Substitutions in a nanobody against a bacterial GNAT acetyltransferase

The target is a bacterial acetyltransferase of the GNAT family.

Target sequence: MKPIHIKEFVPQERAEEKIKLLPVFLEIWNAPENLPCLSPALLPFESEMVSMWLANHKDQGGRYFCALNDQGEILGVLVAKVSPLEGFEIYGVGVFPHRKGEGIGRRLVEYAVQVARSLHFKALRALVFADNTVMLCLLLTSGFVPTGMHYHVRADGADAVVLTTYV

Starting nanobody, numbered sequentially along the chain: EVQLVESGGGLVQPGGSLTLSCAASGSNSGIYAMAWYRQAPGKKRELVAGINIGRSTHYMDSVKGRFTISRDNAKNSVYLQMNSLRAEDTAVYYCAAVNAYYYWDMYWGQGTLVTVSS

Folding the sequences together gives this model.
Amino acid sequence: MKPIHIKEFVPQERAEEKIKLLPVFLEIWNAPENLPCLSPALLPFESEMVSMWLANHKDQGGRYFCALNDQGEILGVLVAKVSPLEGFEIYGVGVFPHRKGEGIGRRLVEYAVQVARSLHFKALRALVFADNTVMLCLLLTSGFVPTGMHYHVRADGADAVVLTTYV
Amino acid sequence: EVQLVESGGGLVQPGGSLTLSCAASGSNSGIYAMAWYRQAPGKKRELVAGINIGRSTHYMDSVKGRFTISRDNAKNSVYLQMNSLRAEDTAVYYCAAVNAYYYWDMYWGQGTLVTVSS
């Protein structure tokens, strides 16, 4: 079992982290196995959009947590929106398809929960498409419970479940 | 808030052409991408074509070579040129816009009906 560790990237302030994260983000999010789980529009993400997020998203509360192997290679990314007024929300969790089934997504979610606790949030939320069985099960077994539903959120009509853990 | 208004739908013969238009108004600074979706009776809504702020385009396989999406950034408008229309293109066509800061947010038009019939 190869060791992994979680590190926060700050691509808005650290150009080397932006350069490293941008291509990895695009590869993970646009993978055919991941895109329907991560894109309400079902449109591929493209370089200019992601570059804009990585440059500006922190002013909107964007935070990026990356799982790294012992060689410093990124294996997965958790994107969160964190603000005192709007709370702590997981926007997406993506892992390279060839690295799925190794617990990387769970490690990222557990790390986000610890960050939310350390920042004294009362709750952490995620919005998960109702047909994303793997992520629903991951979150349910990580102490999240369903607290709401958004109907017809994805462009093909799929619903999303609001999942919450209280910390 | 963003409001989207579609126009250009109608009745057309097989092999004919239509141009759909979608104009975005309101607070437009957060739009990253605009796209056309369609929903035929009894079917799921499906992506037809999309265009990003960087002008990259994406098409579903069945419309490639027949449909062309384009964008007028000055007017915040997107157009779908539909050529060589077939009966299976009959659907309500929806324009949508994707938020640049929270990509879970989408803004939808009311839809415009395209009927391809003899």

All structures here are predictions, and the binding outcomes are computed from their interfaces rather than measured.

The first design makes the substitution Y103M in the nanobody's CDR3 and is predicted to weaken binding. Y103 hydrogen bonds to target W29 and rests against target P40, F45 and W53. Methionine keeps W53 and reaches target F25, but gives up the other contacts. A flexible thioether probably cannot replace both a broad ring and a hydrogen-bonding hydroxyl in this aromatic patch. The starting nanobody remains the running best.

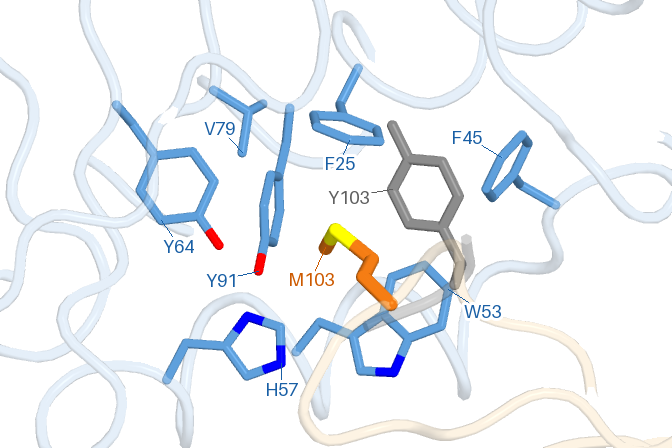
Y103M is shown with the old side chain in gray, the new one in orange and target residues, including F25, F45 and W53, in blue. Only one of the repeated predictions is pictured each time, with dashes for its possible hydrogen bonds; some don't hold up in repeat predictions, and the text doesn't count them.

I53E, in CDR2, leaves predicted binding about the same. The isoleucine lies against target E48, whereas the glutamate finds no stable partner, as might be expected of one acid placed near another. The original contact therefore seems to contribute little, and the substitution is not kept.

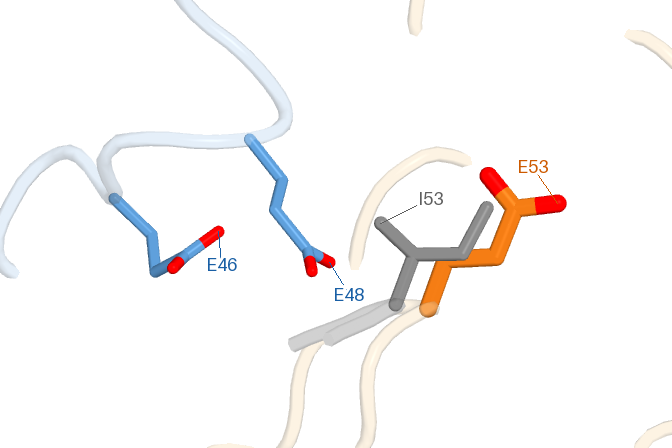
I53E is shown with target E46 and E48.

Placing arginine in CDR2 with G50R is predicted to weaken binding. G50 only grazes target L43, while arginine packs against it and forms a salt bridge with target E46. However, binder N52, I53 and H58 lose their respective contacts with target E46, E48 and P44. The long side chain may unsettle its neighbours, so a new salt bridge has to be weighed against what is lost around it. Glycine stays.

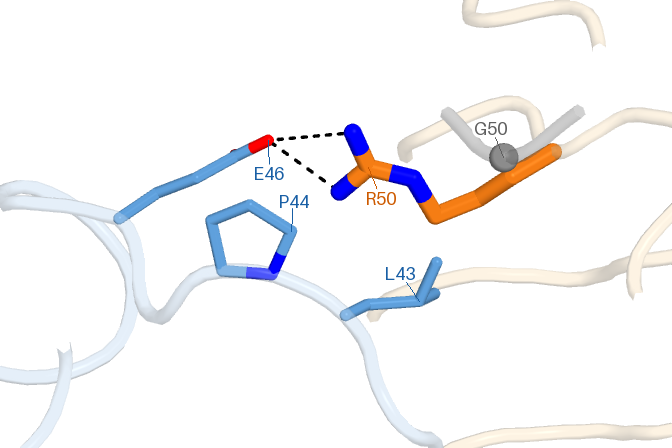
G50R appears alongside target L43, P44 and E46.

Weaker binding is also predicted for G54H, further along CDR2. The glycine hydrogen bonds to target E48 through its backbone, and histidine both hydrogen bonds to that residue and lies against it. Elsewhere, binder R45 gains target D156, while binder I53 loses E48 and binder W104 loses target V153. The local contacts do not explain the decline, although the distant changes suggest a shift in how the nanobody sits. The design is set aside.

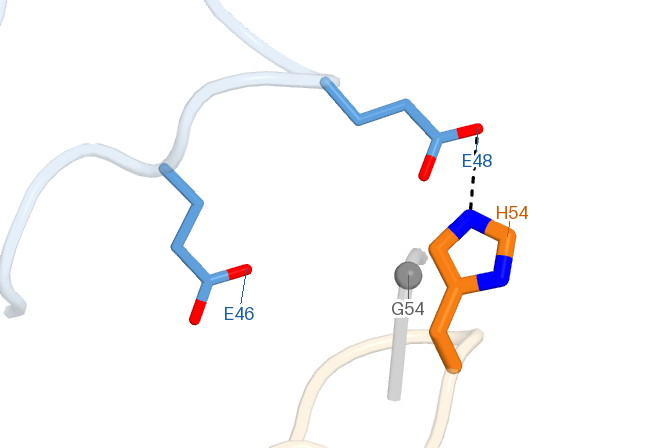
G54H is drawn with target E46 and E48.

With Y102R in CDR3, predicted binding is essentially unchanged. The tyrosine leans on target Y91, and the arginine makes no lasting contact. Binder N52 also parts from target E46, and binder Y103 from target P40. That these losses are tolerated suggests the ring at 102 is not a major anchor. The running best is still the starting nanobody.

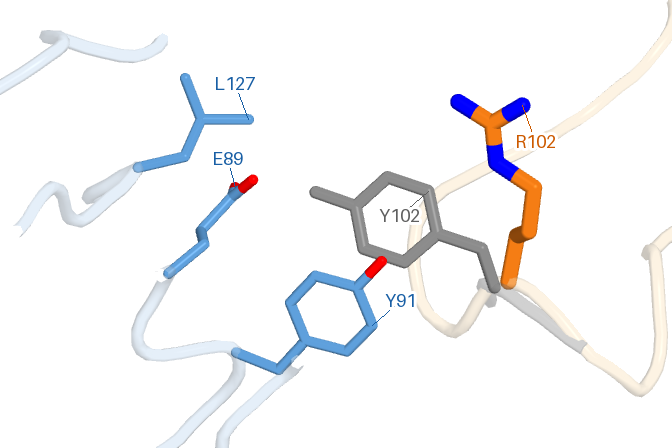
A close view shows Y102R with target E89, Y91 and L127.

The CDR2 substitution S56H makes no appreciable difference to predicted binding. Serine and histidine both just brush target E46. Position 56 appears to lie at the rim of the interface, where the larger side chain finds nothing more to hold, and serine is retained.

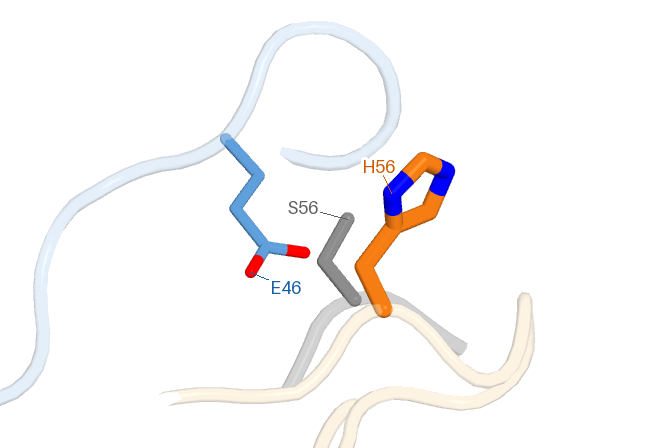
S56H is shown with target E46.

M106W, in CDR3, is predicted to weaken binding greatly. The methionine sits against P40 and A41 in a target loop. With tryptophan, the nanobody cannot be placed reliably on the target, so there are no new contacts to interpret. One plausible reading is that the rigid double ring is too large for the space beside this loop. The substitution is dropped.

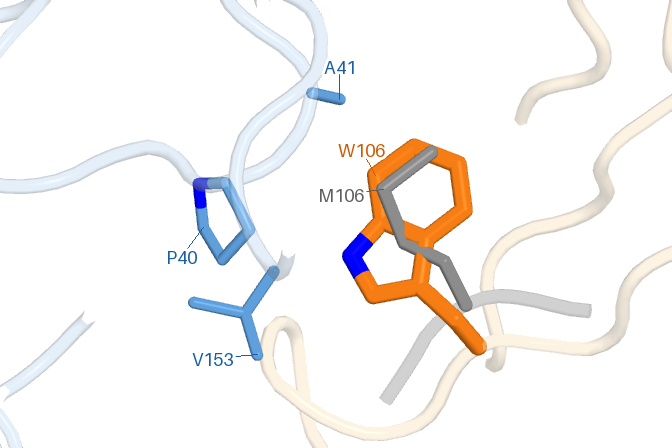
M106W appears with target P40, A41 and V153.

Back in CDR2, G50S is predicted to weaken binding. Serine makes fuller contact with target L43 than glycine does, but binder I53, H58 and W104 lose target E48, P44 and V153, respectively. Both a small polar residue and a long charged one have now fared worse here, and both separate H58 from P44. This suggests that the position needs the close approach or backbone freedom that glycine allows, and G50 is kept.

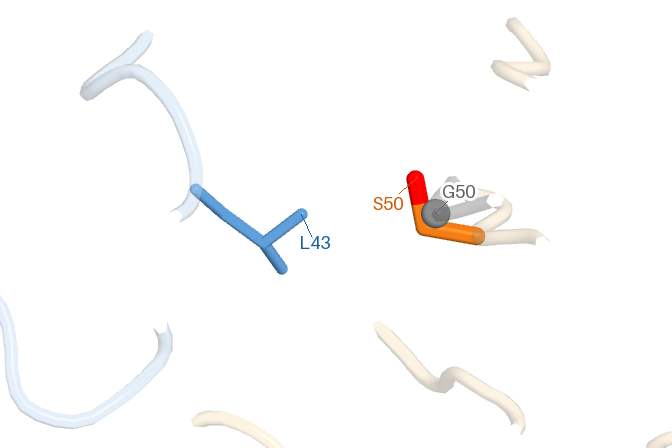
G50S is drawn with target L43.

The CDR3 substitution Y102D is predicted to strengthen binding. Where tyrosine only rested against target Y91, aspartate keeps that contact, adds a hydrogen bond to it and forms a salt bridge with target K81. Binder W104 also comes into contact with Y91. A short acid seems to suit the nearby lysine and hydroxyl, polar partners that neither tyrosine nor arginine engages in this background. This design becomes the running best.

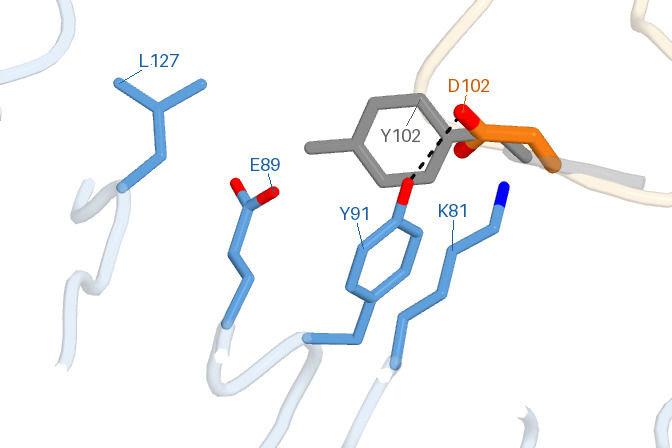
Y102D is shown among target K81, E89, Y91 and L127.

Adding Y32F in CDR1 leaves predicted binding level with the running best. In that design Y32 touches target M49, and the hydrogen bond it made to target E46 in the starting complex is already absent. Phenylalanine spreads across target E48, M49 and M52. Meanwhile, binder Y103 gains contact with target Y91, and binder W104 loses its hydrogen bond to the Y91 backbone. The gains and losses may cancel, and tyrosine stays.

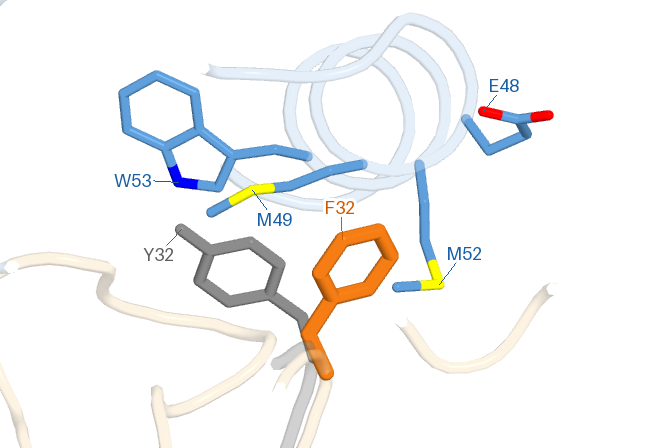
Y32F appears with target E48, M49, M52 and W53.

Stronger binding is predicted for M106L in CDR3. Leucine touches the same target residues as methionine, P40 and A41, and binder A35 picks up a contact with target L43. Since the partners at 106 are unchanged, the benefit may come from shape: a compact, branched side chain could seat the loop more snugly, whereas tryptophan may crowd it. The running best now carries Y102D/M106L.

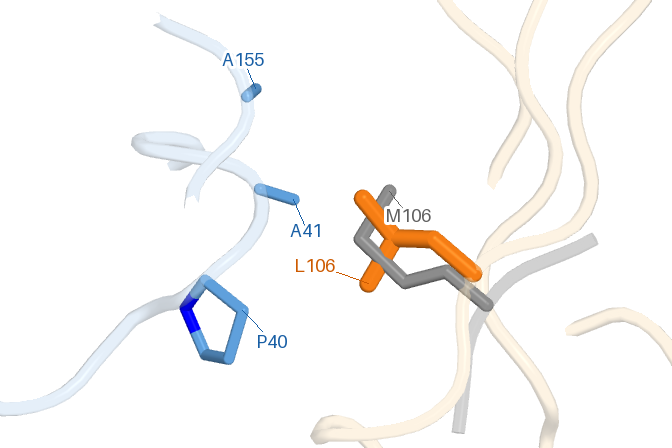
A close view shows M106L with target P40, A41 and A155.

Introducing proline into CDR1 with A33P is predicted to strengthen binding. Alanine scarcely reaches target L43, whereas proline packs against M49 on a target helix, a contact that binder Y32 gives up. Binder Y101 gains target N56, while binder A35 loses L43 and binder A100 loses its backbone hydrogen bond to target W53. This mixed exchange does not settle the cause, but proline may offer the methionine a nonpolar surface while stiffening CDR1. A33P joins the running best.

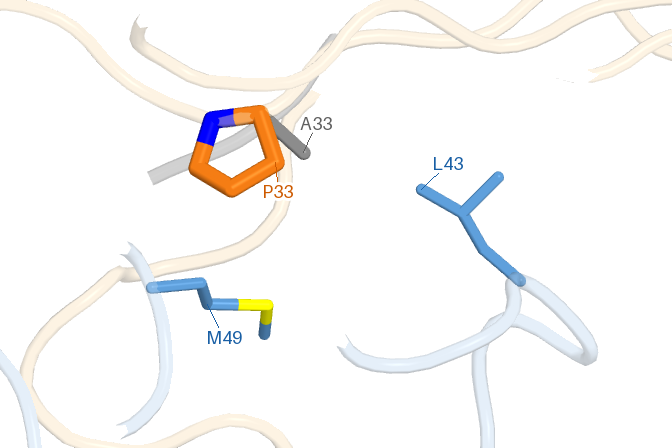
A33P is drawn with target L43 and M49.

D102Y restores the original CDR3 tyrosine and has little effect on predicted binding. In the running best, D102 still touches and hydrogen bonds to target Y91, but no longer forms the salt bridge with target K81. Tyrosine now lies against target K81, E89 and Y91 and hydrogen bonds to E89, while binder W104 gains target A160. The earlier advantage of aspartate thus seems to depend on the surrounding sequence, since either residue finds a polar partner here. D102 is retained.

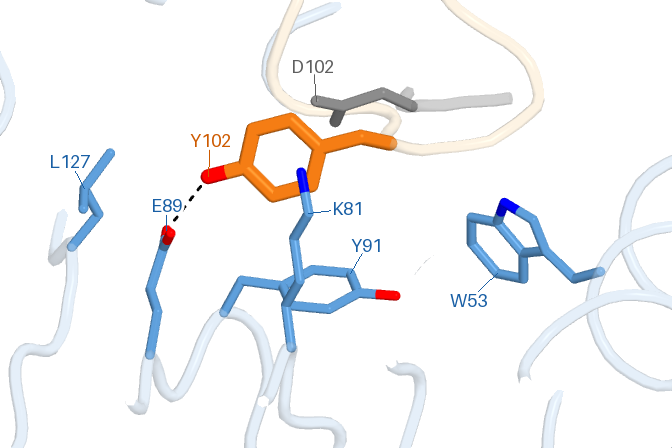
D102Y is shown with target residues including K81, E89 and Y91.

Predicted binding holds steady with H58V in CDR2. Histidine and valine both rest on target P44, so a modest nonpolar surface appears to serve as well as the imidazole ring. The running best does not change.

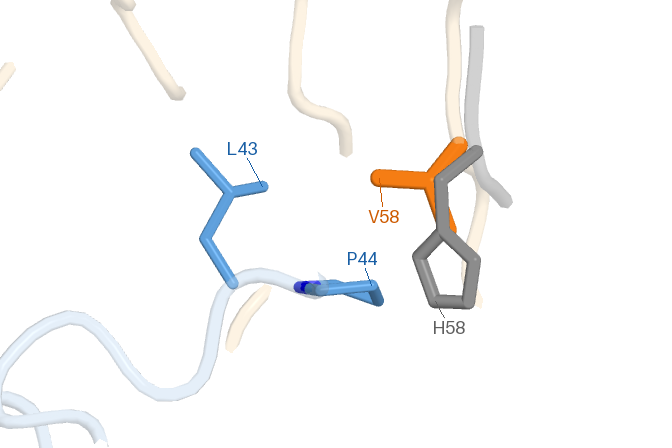
H58V appears with target L43 and P44.

N52R, also in CDR2, is predicted neither to strengthen nor to weaken binding. Asparagine contacts target E46. Arginine keeps that contact, lies against target P44 and hydrogen bonds to its backbone, while binder H58 gains target L43. The cost of ordering and partly burying a long, charged side chain may offset these additions. The substitution is not carried forward.

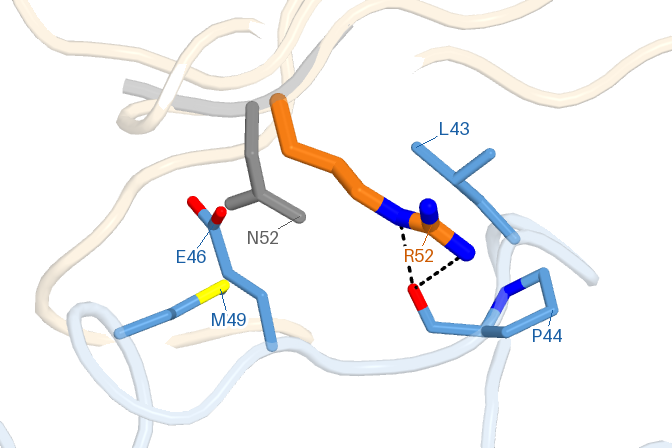
N52R is drawn with target L43, P44, E46 and M49.

The best design overall is A33P/Y102D/M106L. It is predicted to bind far more strongly than the starting nanobody, and its interface is modelled with confidence.

Final sequence: EVQLVESGGGLVQPGGSLTLSCAASGSNSGIYPMAWYRQAPGKKRELVAGINIGRSTHYMDSVKGRFTISRDNAKNSVYLQMNSLRAEDTAVYYCAAVNAYDYWDLYWGQGTLVTVSS

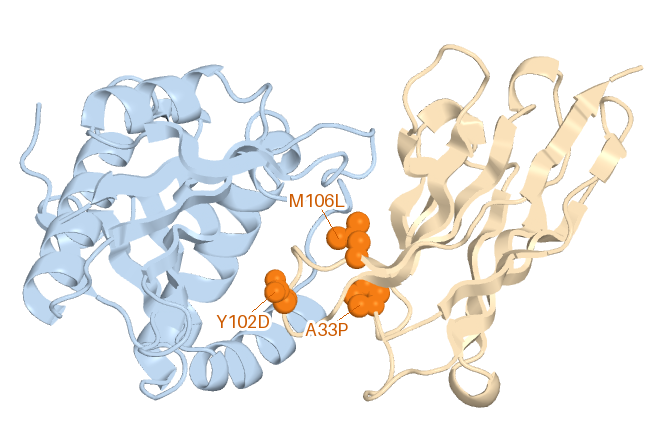
The whole final complex is shown with the target in pale blue, the binder in pale orange and the side chains that differ from the start as orange spheres.

Against this target, the predictions favor an interface built around CDR3. Binder Y103 supplies a ring for target P40, F45, W53 and Y91 and a hydrogen bond to target W29. Binder W104, which was never varied, covers target P40, Y91, L127 and F129. Position 106 does best with a medium-sized aliphatic residue, leucine, against target P40 and A41. Position 102 suits a side chain that can hydrogen bond near target Y91, with aspartate and tyrosine performing alike in the final background. In CDR1, proline at 33 is favored against target M49. The framework adds modelled support, also untested by substitution, with binder Y37, R45, L47 and W108 meeting a surface formed by target A41, L43 and A155.

The predictions argue against replacing the binder's glycines at 50 and 54, exchanging Y103 for methionine and, above all, placing a residue as bulky as tryptophan at 106. Binder positions 32, 52, 53, 56 and 58 tolerate the substitutions tried but gain nothing from them. Extra contacts at a single residue are not enough: the favored side chains appear to be those that fit the available space while leaving the aromatic core of CDR3 in place.